# Fitting a minibinder to a DUF4303 protein

The starting design is an 83-residue, three-helix minibinder that rests mainly on its second helix against an acidic, helical surface of its target, a DUF4303 domain-containing protein from Actinomycetes.

Target sequence: MRDGTDLERLRGAFAELNERGFGADFDLAWRAFTKQDAAAETPRGPKGFLYSYAQAYADAFYAEEGWGVAEQPMPDWVKNEIEAMKPELLAAAGIDPDEHAETVEGVERGDYDADELHDDYVALVEEWEKIDDNHARVREALRHERIHRWHTLLRPLVIGWYSPDHLGEIVEVLTSYGLDVTPPPNEKTVIFVNPSPPQPASG

Starting binder: SEYDDGELIMMKAANQQDVRYIRYLVRKVVREKPGYRKEARKLLKKAYKVKRIVKRTKNAEVYLKAREQLDEIEEKLEEILAQ

This is the structural model for those sequences.
């Protein structure tokens, strides 16, 4: 069994499953864009095969400076300072105030993606950080507020699979690497790998 | 023509990934080509408008037009980064 990040655990588990006779290629499935592409491109093995895909990895592993999507926490004090200067910051960011207001209302109604509002605030924070020492204050607050490193899952990772007789072995190997696995309830659903809990500093 | 439910799920996932790639490119422009940051942010807003259209459709033609718009946005952002 291998300790470490969720990324390292997944890589190890895929390698072991490949050695056991599954088609499991962590690096290839990482690069395939859609679920359909990954399913088509993943090598087959006598026991079956398993795969993930680039969108699933992006959704699950995004870090602040990496590829993908992650919700960036904003402490209340930062939000309050941003709101106090919002017209100036919107102008500096090149964001139309009416479009921003529409985004706020759309997210409140559940009509818009929360990521769109998050991206507005990322832009406002970026312009706000240019004022005095706010950059350092924000980076320190964000460092303390982060619950993951970009090698750790933020969201459940979807793993597709086909293995008529060996699903239990797939789940057992994934679990033996320390991954938190939700087994599929039937052969037509996916496996979920859930995020590891955030770890406090070396405790 | 329309896609079946399985095709719609996969096409919507692909569209979501395209917008996430655009988000990544925009963040990279803000870091590496800051004189273009306002243009990049406007392109991101356009990408979100396209995403809402795709989320609500079963029409393959609408989806394909949306893919073309996102490809154009990606190409513009990559052109900026190549300068």
């Amino acid at each position: 069994m291998r300790d470490g990040t969720d990324l390292e655990r997944l890589r190890g588990a895929f390698a072991e499953l490949n050695e056991r006779g599954f088609g499991a290629d962590f690096d290839l499935a990482w690069r395939a864009f859609t679920k359909q592409d990954a399913a088509a491109e993943t090598p087959r093995g006598p026991k079956g095969f398993l795969y993930s895909y680039a969108q699933a990895y992006a959704d699950a592993f995004y870090a602040e400076e990496g590829w993908g999507v992650a919700e960036q926490p904003m402490p209340d004090w930062v939000k309050n300072e941003i709101e106090a200067m919002k017209p100036e910051l919107l102008a500096a960011a090149g964001i139309d105030p009416d479009e921003h207001a529409e985004t706020v209302e759309g997210v409140e109604r559940g009509d818009y993606d929360a990521d769109e509002l998050h991206d507005d605030y990322v832009a406002l924070v970026e312009e706000w950080e240019k004022i005095d020492d706010n950059h350092a204050r924000v980076r320190e607050a964000l460092r303390h507020e982060r619950i993951h490193r970009w090698h750790t899952l933020l969201r459940p990772l979807v793993i597709g699979w086909y293995s008529p007789d060996h699903l239990g072995e797939i789940v057992e190997v994934l679990t033996s690497y320390g991954l938190d696995v939700t087994p599929p309830p039937n052969e037509k659903t996916v496996i979920f790998v859930n995020p590891s809990p955030p770890q406090p500093a070396s405790g | 023509s329309e896609y079946d439910d399985g095709e719609l799920i996969m096409m919507k996932a692909a569209n979501q990934q395209d917008v996430r790639y655009i988000r990544y490119l925009v963040r990279k422009v803000v870091r590496e080509k800051p004189g273009y940051r306002k243009e990049a942010r406007k392109l991101l807003k356009k990408a979100y408008k396209v995403k809402r259209i795709v989320k609500r459709t079963k029409n393959a033609e609408v989806y394909l037009k949306a893919r073309e718009q996102l490809d154009e946005i990606e190409e513009k952002l990559e052109e900026i980064l190549a300068q």

Binder Arg23, Arg27, Lys45, Lys51 and Arg52 form salt bridges with the acidic stretch from target Asp113 to Asp120, where binder Tyr48 also sits. All structures and binding effects here are computed predictions, not experimental measurements. Each step mutates the baseline, the best binder so far.

## Step 1. Tyr48→Arg

Problem: What does arginine do in place of this helix 2 tyrosine?

Solution: It comes out far behind in the prediction. Tyrosine lies against target Asp115, Glu116 and Asp119, hydrogen-bonding to the last. Arginine seems suited to such neighbours, but the variant cannot be placed reliably, so its contacts offer no explanation.

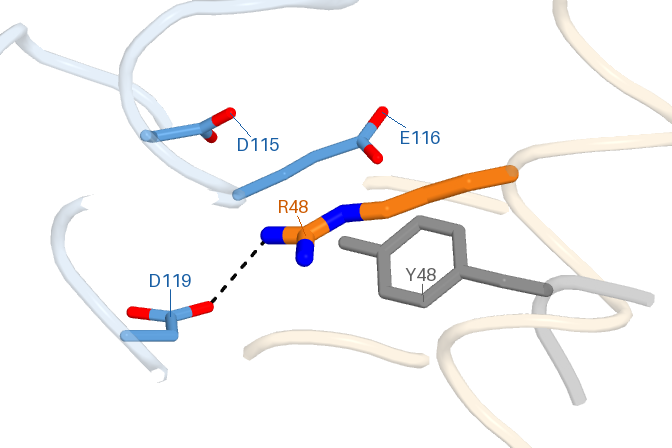
Tyr48→Arg, with the old side chain gray, the new one orange and target Asp115, Glu116 and Asp119 blue. Only one of the repeated predictions is pictured each time, with dashes for its possible hydrogen bonds; the text counts only contacts that most of the models share.

## Step 2. Arg23→Tyr/Arg41→His/Lys45→Asp

Problem: What follows from replacing three basic residues across helices 1 and 2?

Solution: The variant falls far behind in the prediction, with no dependable binding position. In the baseline, Arg23 pairs with target Asp115 and Asp119, Arg41 with target Glu126, and Lys45 with target Glu116 and Asp120. Poorer charge matching is plausible, though no single mutation can be blamed.

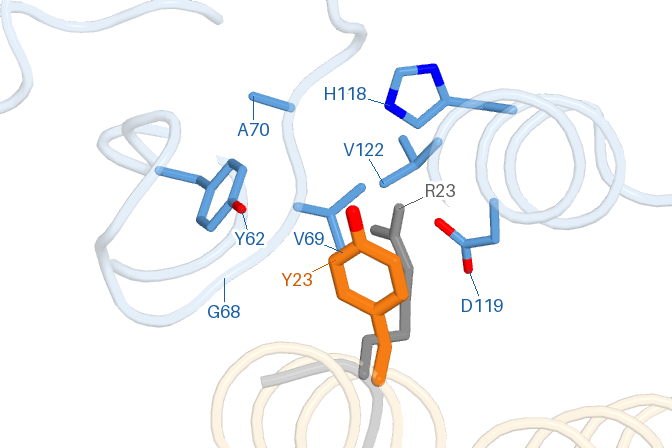
Arg23→Tyr, overlaid on the baseline pose, near target Tyr62, His118, Asp119 and Val122.

## Step 3. Asp71→Arg

Problem: How does a charge reversal on helix 3 fare?

Solution: It comes out about level in the prediction and is not kept. Aspartate has no consistent partner. In the variant the binder shifts, with Arg71 against target Trp30 and Arg67 against target Phe33, for no net benefit.

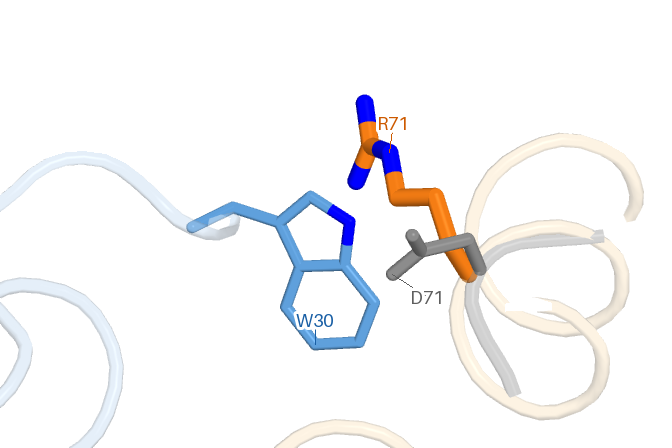
Asp71→Arg beside target Trp30, with the old binder overlaid on the new pose.

## Step 4. Gln16→Asn/Lys38→Glu/Arg52→Gln

Problem: What if helix 1 gets a shorter amide and helix 2 a more negative charge?

Solution: The prediction puts this far behind, and its placement is uncertain. In the baseline, Gln16 has no regular contact, Lys38 touches target Gly94, and Arg52 meets target Tyr112 and pairs with target Glu116. The combined charge change may suit the acidic surface poorly.

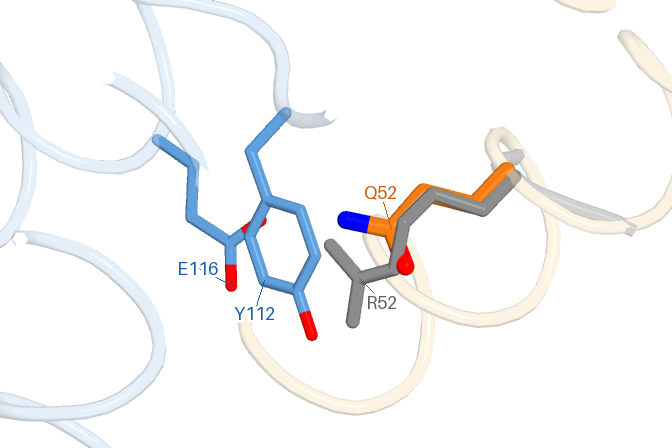
Arg52→Gln, overlaid on the baseline pose, near target Tyr112 and Glu116.

## Step 5. Arg23→Ile

Problem: What does a branched hydrophobic residue do at this helix 1 position?

Solution: Isoleucine lands far behind in the prediction. Arginine's salt bridges to target Asp115 and Asp119 give way to a glancing contact with the latter, and the binder moves. A new hydrogen bond from binder Arg56 to the backbone of target Asp111 apparently cannot compensate.

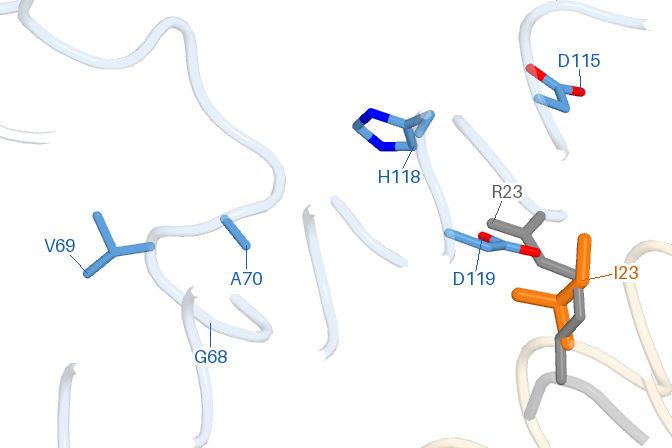
Arg23→Ile near target Asp115, His118 and Asp119.

## Step 6. Asn15→Leu

Problem: How does leucine compare with a similarly sized amide on helix 1?

Solution: It comes out ahead in the prediction and joins the baseline. Asparagine has no lasting contact, whereas leucine rests on target Phe33, probably shielding the ring from water. Binder Met11 also reaches that ring, while binder Asp4 and Glu7 meet target Lys188 and Lys35, respectively.

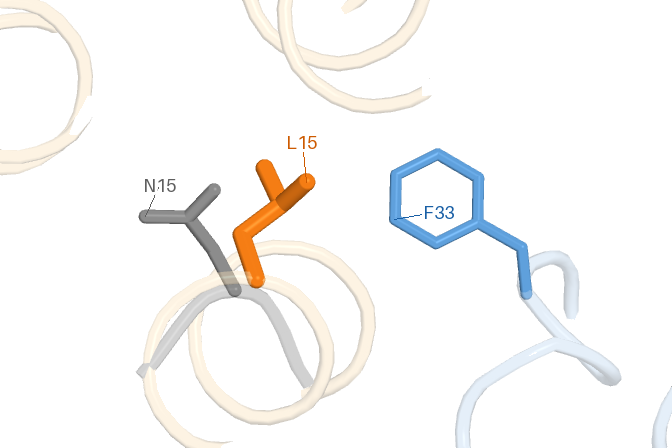
Asn15→Leu beside target Phe33, with the old binder overlaid on the new pose.

## Step 7. Asp18→Gly/Arg67→Asn/Glu68→Lys

Problem: What happens with a glycine in helix 1 and two polar swaps in helix 3?

Solution: The trio moves ahead in the prediction and is carried forward. Asp18 hydrogen-bonds to target Trp30, which glycine only grazes. Asn67 keeps arginine's contact with target Phe33 but not target Arg31, and position 68 stays unengaged. Binder Leu70 now meets target Trp30, and binder Gln17 meets target Tyr53. Extra room or reduced charge repulsion may help, but the effects cannot be separated.

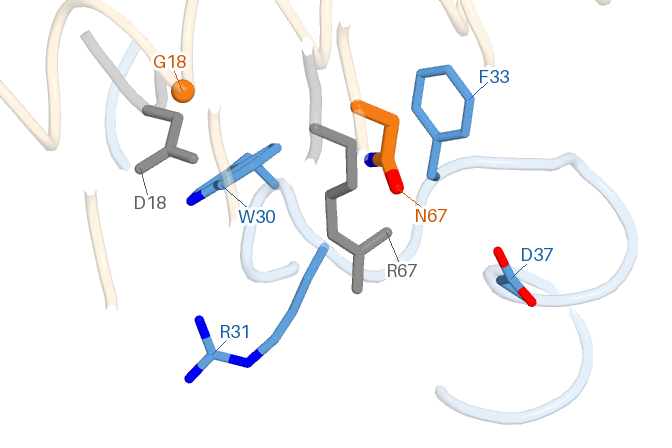
Arg67→Asn and Asp18→Gly near target Trp30, Arg31, Phe33 and Asp37.

## Step 8. Ala14→Ile

Problem: What comes of a larger hydrophobic side chain here on helix 1?

Solution: The design drops far behind in the prediction. Alanine nestles against target Phe33 and Tyr53, while isoleucine keeps only the tyrosine. The binder shifts and loses contacts with target Lys188 and Val158, suggesting too little room for the bulk.

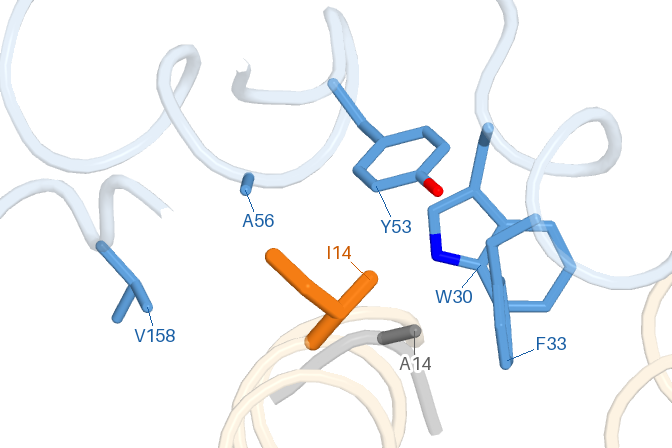
Ala14→Ile among target Trp30, Phe33, Tyr53 and Val158.

## Step 9. Ala14→Lys

Problem: How does flexible, charged lysine fare at the same site?

Solution: It also finishes far behind in the prediction. Lysine keeps both aromatic contacts and hydrogen-bonds to the backbone of target Trp30. However, binder Gln17 loses its packing with target Tyr53, and binder Leu70 and Glu74 lose interactions with target Trp30. Accommodating lysine seems to disturb its surroundings.

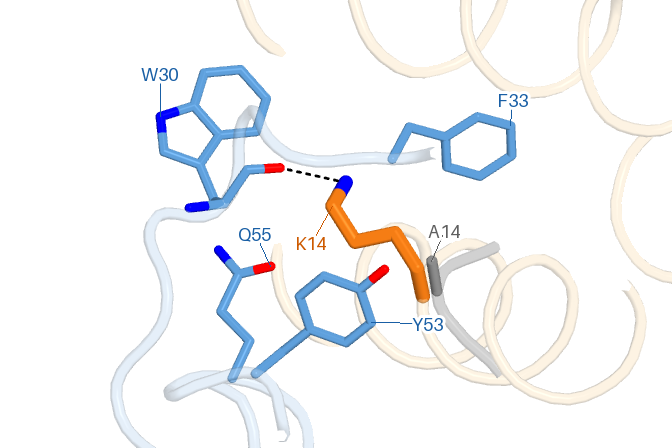
Ala14→Lys among target Trp30, Phe33, Tyr53 and Gln55.

## Step 10. Asp4→Glu/Tyr48→Phe/Leu70→Asn

Problem: What results from lengthening a loop acid, removing a helix 2 hydroxyl and adding a helix 3 amide?

Solution: In the prediction, the combination is far behind. Glu4 preserves the contact with target Lys188, but Phe48 loses the hydrogen bond and packing with target Asp119, and Asn70 lacks leucine's contact with target Trp30. Either loss could contribute.

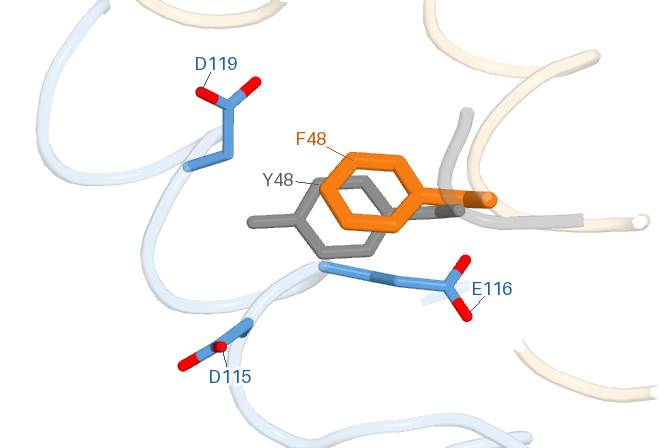
Tyr48→Phe near target Asp115, Glu116 and Asp119.

## Step 11. Asp5→Asn/Ala14→Asp/Arg23→Thr

Problem: How does rearranging the charges along helix 1 play out?

Solution: It leaves the design far behind in the prediction. Asn5 gains a backbone hydrogen bond with target Lys188. Asp14 puts a charge against target Phe33 and Tyr53, probably at the cost of shedding water. Thr23 offers a hydrogen bond to target Asp119 instead of arginine's salt bridges. The last two changes are both suspects.

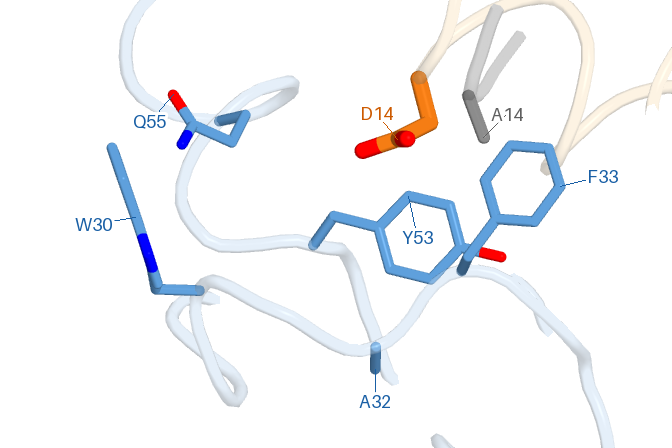
Ala14→Asp among target Trp30, Phe33 and Tyr53.

## Step 12. Arg52→Asn

Problem: What does a short, neutral residue do at this helix 2 site?

Solution: The prediction is essentially unchanged, and Arg52 stays. Asparagine trades packing with target Tyr112 and a salt bridge to target Glu116 for a hydrogen bond to that glutamate. This charge alone appears dispensable in the current baseline.

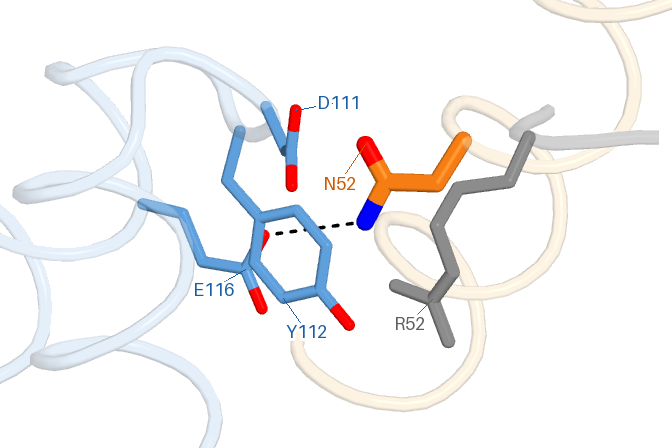
Arg52→Asn near target Asp111, Tyr112 and Glu116.

## Step 13. Glu74→Tyr

Problem: How does an aromatic ring compare with this helix 3 acid?

Solution: The two roughly tie in the prediction, so Glu74 remains. Glutamate hydrogen-bonds to target Trp30 and pairs with target Arg31. Tyrosine leans on both while binder Glu75 takes over the salt bridge, seemingly an even exchange.

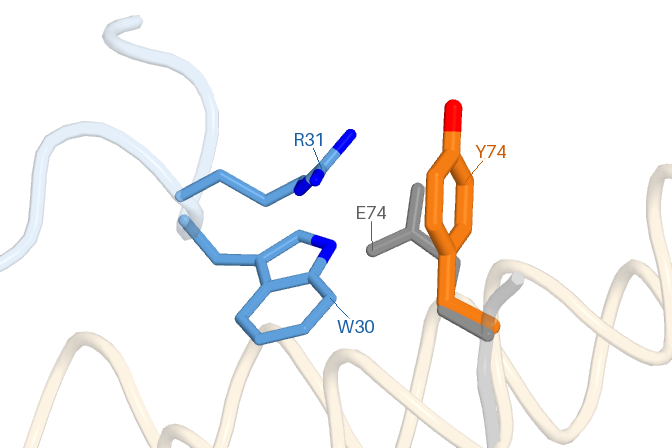
Glu74→Tyr beside target Trp30 and Arg31.

## Step 14. Tyr3→Gln

Problem: What does glutamine change in the binder's opening loop?

Solution: It comes out behind in the prediction. Tyrosine only brushes target Thr34, and glutamine finds no regular partner. Binder Asp4 also loses contact with target Lys188, so the ring may help position the loop.

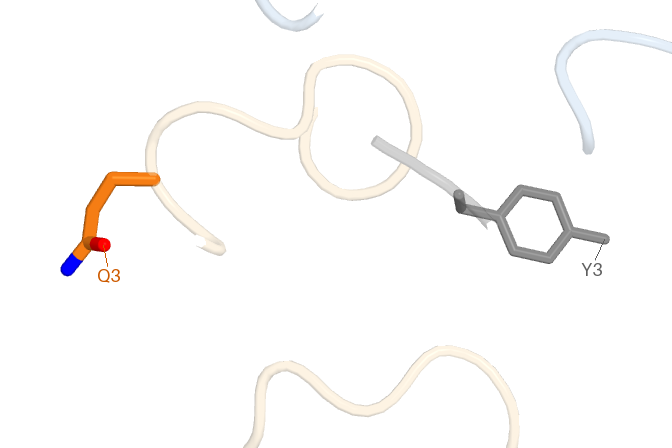
Tyr3→Gln, with the old binder overlaid on the new pose and no target residue close enough to draw.

## Step 15. Tyr48→Arg

Problem: How does the helix 2 mutation from step 1 fare on the present baseline?

Solution: This time it comes out ahead in the prediction and is kept. Arginine retains packing with target Glu116 and Asp119, replacing the hydrogen bond to the latter with a salt bridge, although binder Lys45 lets go of target Thr103 and Glu116. Perhaps the aromatic contacts gained since step 1 now hold the binder in place, letting helix 2 adjust.

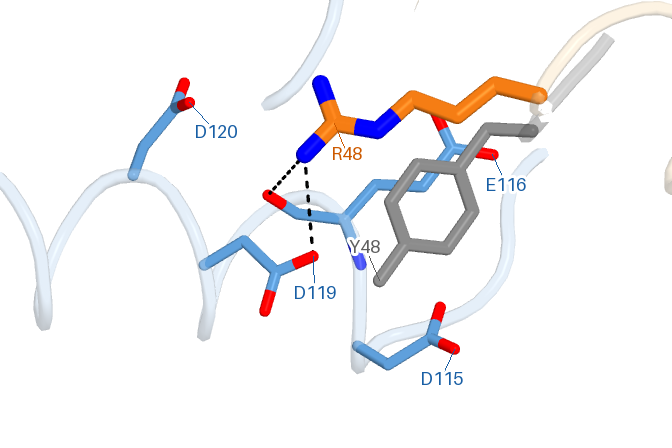
Tyr48→Arg near target Asp115, Glu116, Asp119 and Asp120.

## Step 16. Arg48→Gln

Problem: What if that position becomes a neutral amide?

Solution: Glutamine is about level in the prediction, and Arg48 stays. It still touches target Glu116 and swaps the salt bridge to target Asp119 for a hydrogen bond. Binder Leu44, Lys51 and Arg52 gain contacts that may compensate, so charge at position 48 does not appear essential.

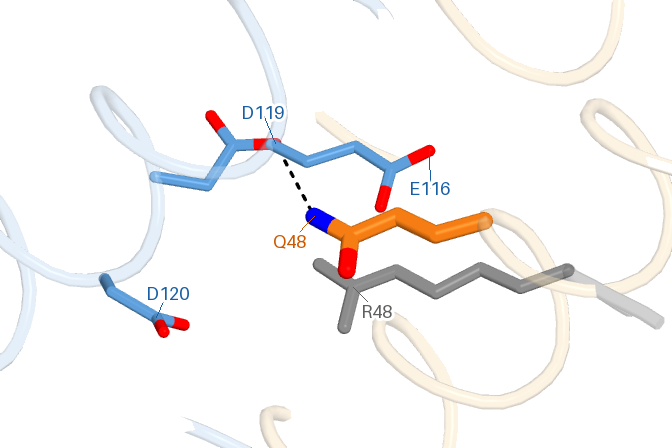
Arg48→Gln near target Glu116, Asp119 and Asp120.

## The final design

The best design is that of step 15, far ahead of the start in the prediction and with a confidently modelled interface. It carries Asn15→Leu/Asp18→Gly/Tyr48→Arg/Arg67→Asn/Glu68→Lys.

Final binder: SEYDDGELIMMKAALQQGVRYIRYLVRKVVREKPGYRKEARKLLKKARKVKRIVKRTKNAEVYLKANKQLDEIEEKLEEILAQ

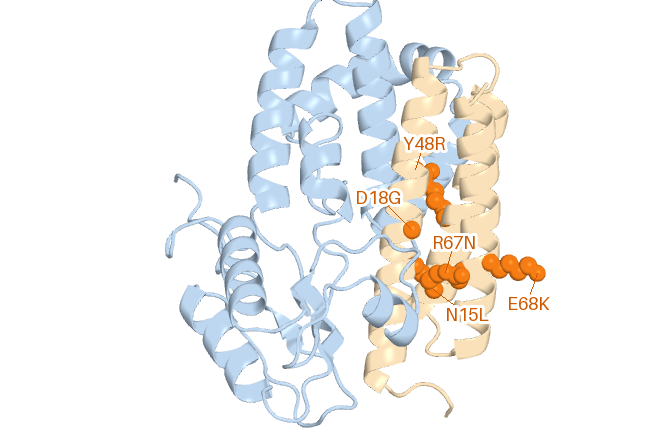
The final complex, with the target pale blue, the binder pale orange and side chains that differ from the start as orange spheres.

## What this target wants

The predictions favor a binder that covers two surfaces. On the aromatic patch of target Trp30, Phe33 and Tyr53, they favor hydrophobic leucine at binder position 15 and small alanine at 14. Binder Met11, Gln17, Tyr21 and Leu70 surround this patch, while binder Ile9 and Met10 lie on the target's strands, though none of these is tested alone. Binder Gly18, Asn67 and Lys68 are supported only as a group.

On the acidic stretch, the predictions favor binder Arg23 paired with target Asp115 and Asp119. Once the aromatic patch is engaged, binder position 48 suits a long polar residue, arginine or glutamine. Binder position 52 tolerates asparagine, and 74 tolerates tyrosine.

The predictions disfavor bulk or charge at binder position 14, replacing binder Arg23, swapping binder Tyr3 for glutamine, and removing several positive charges at once from the face that meets the target's acids.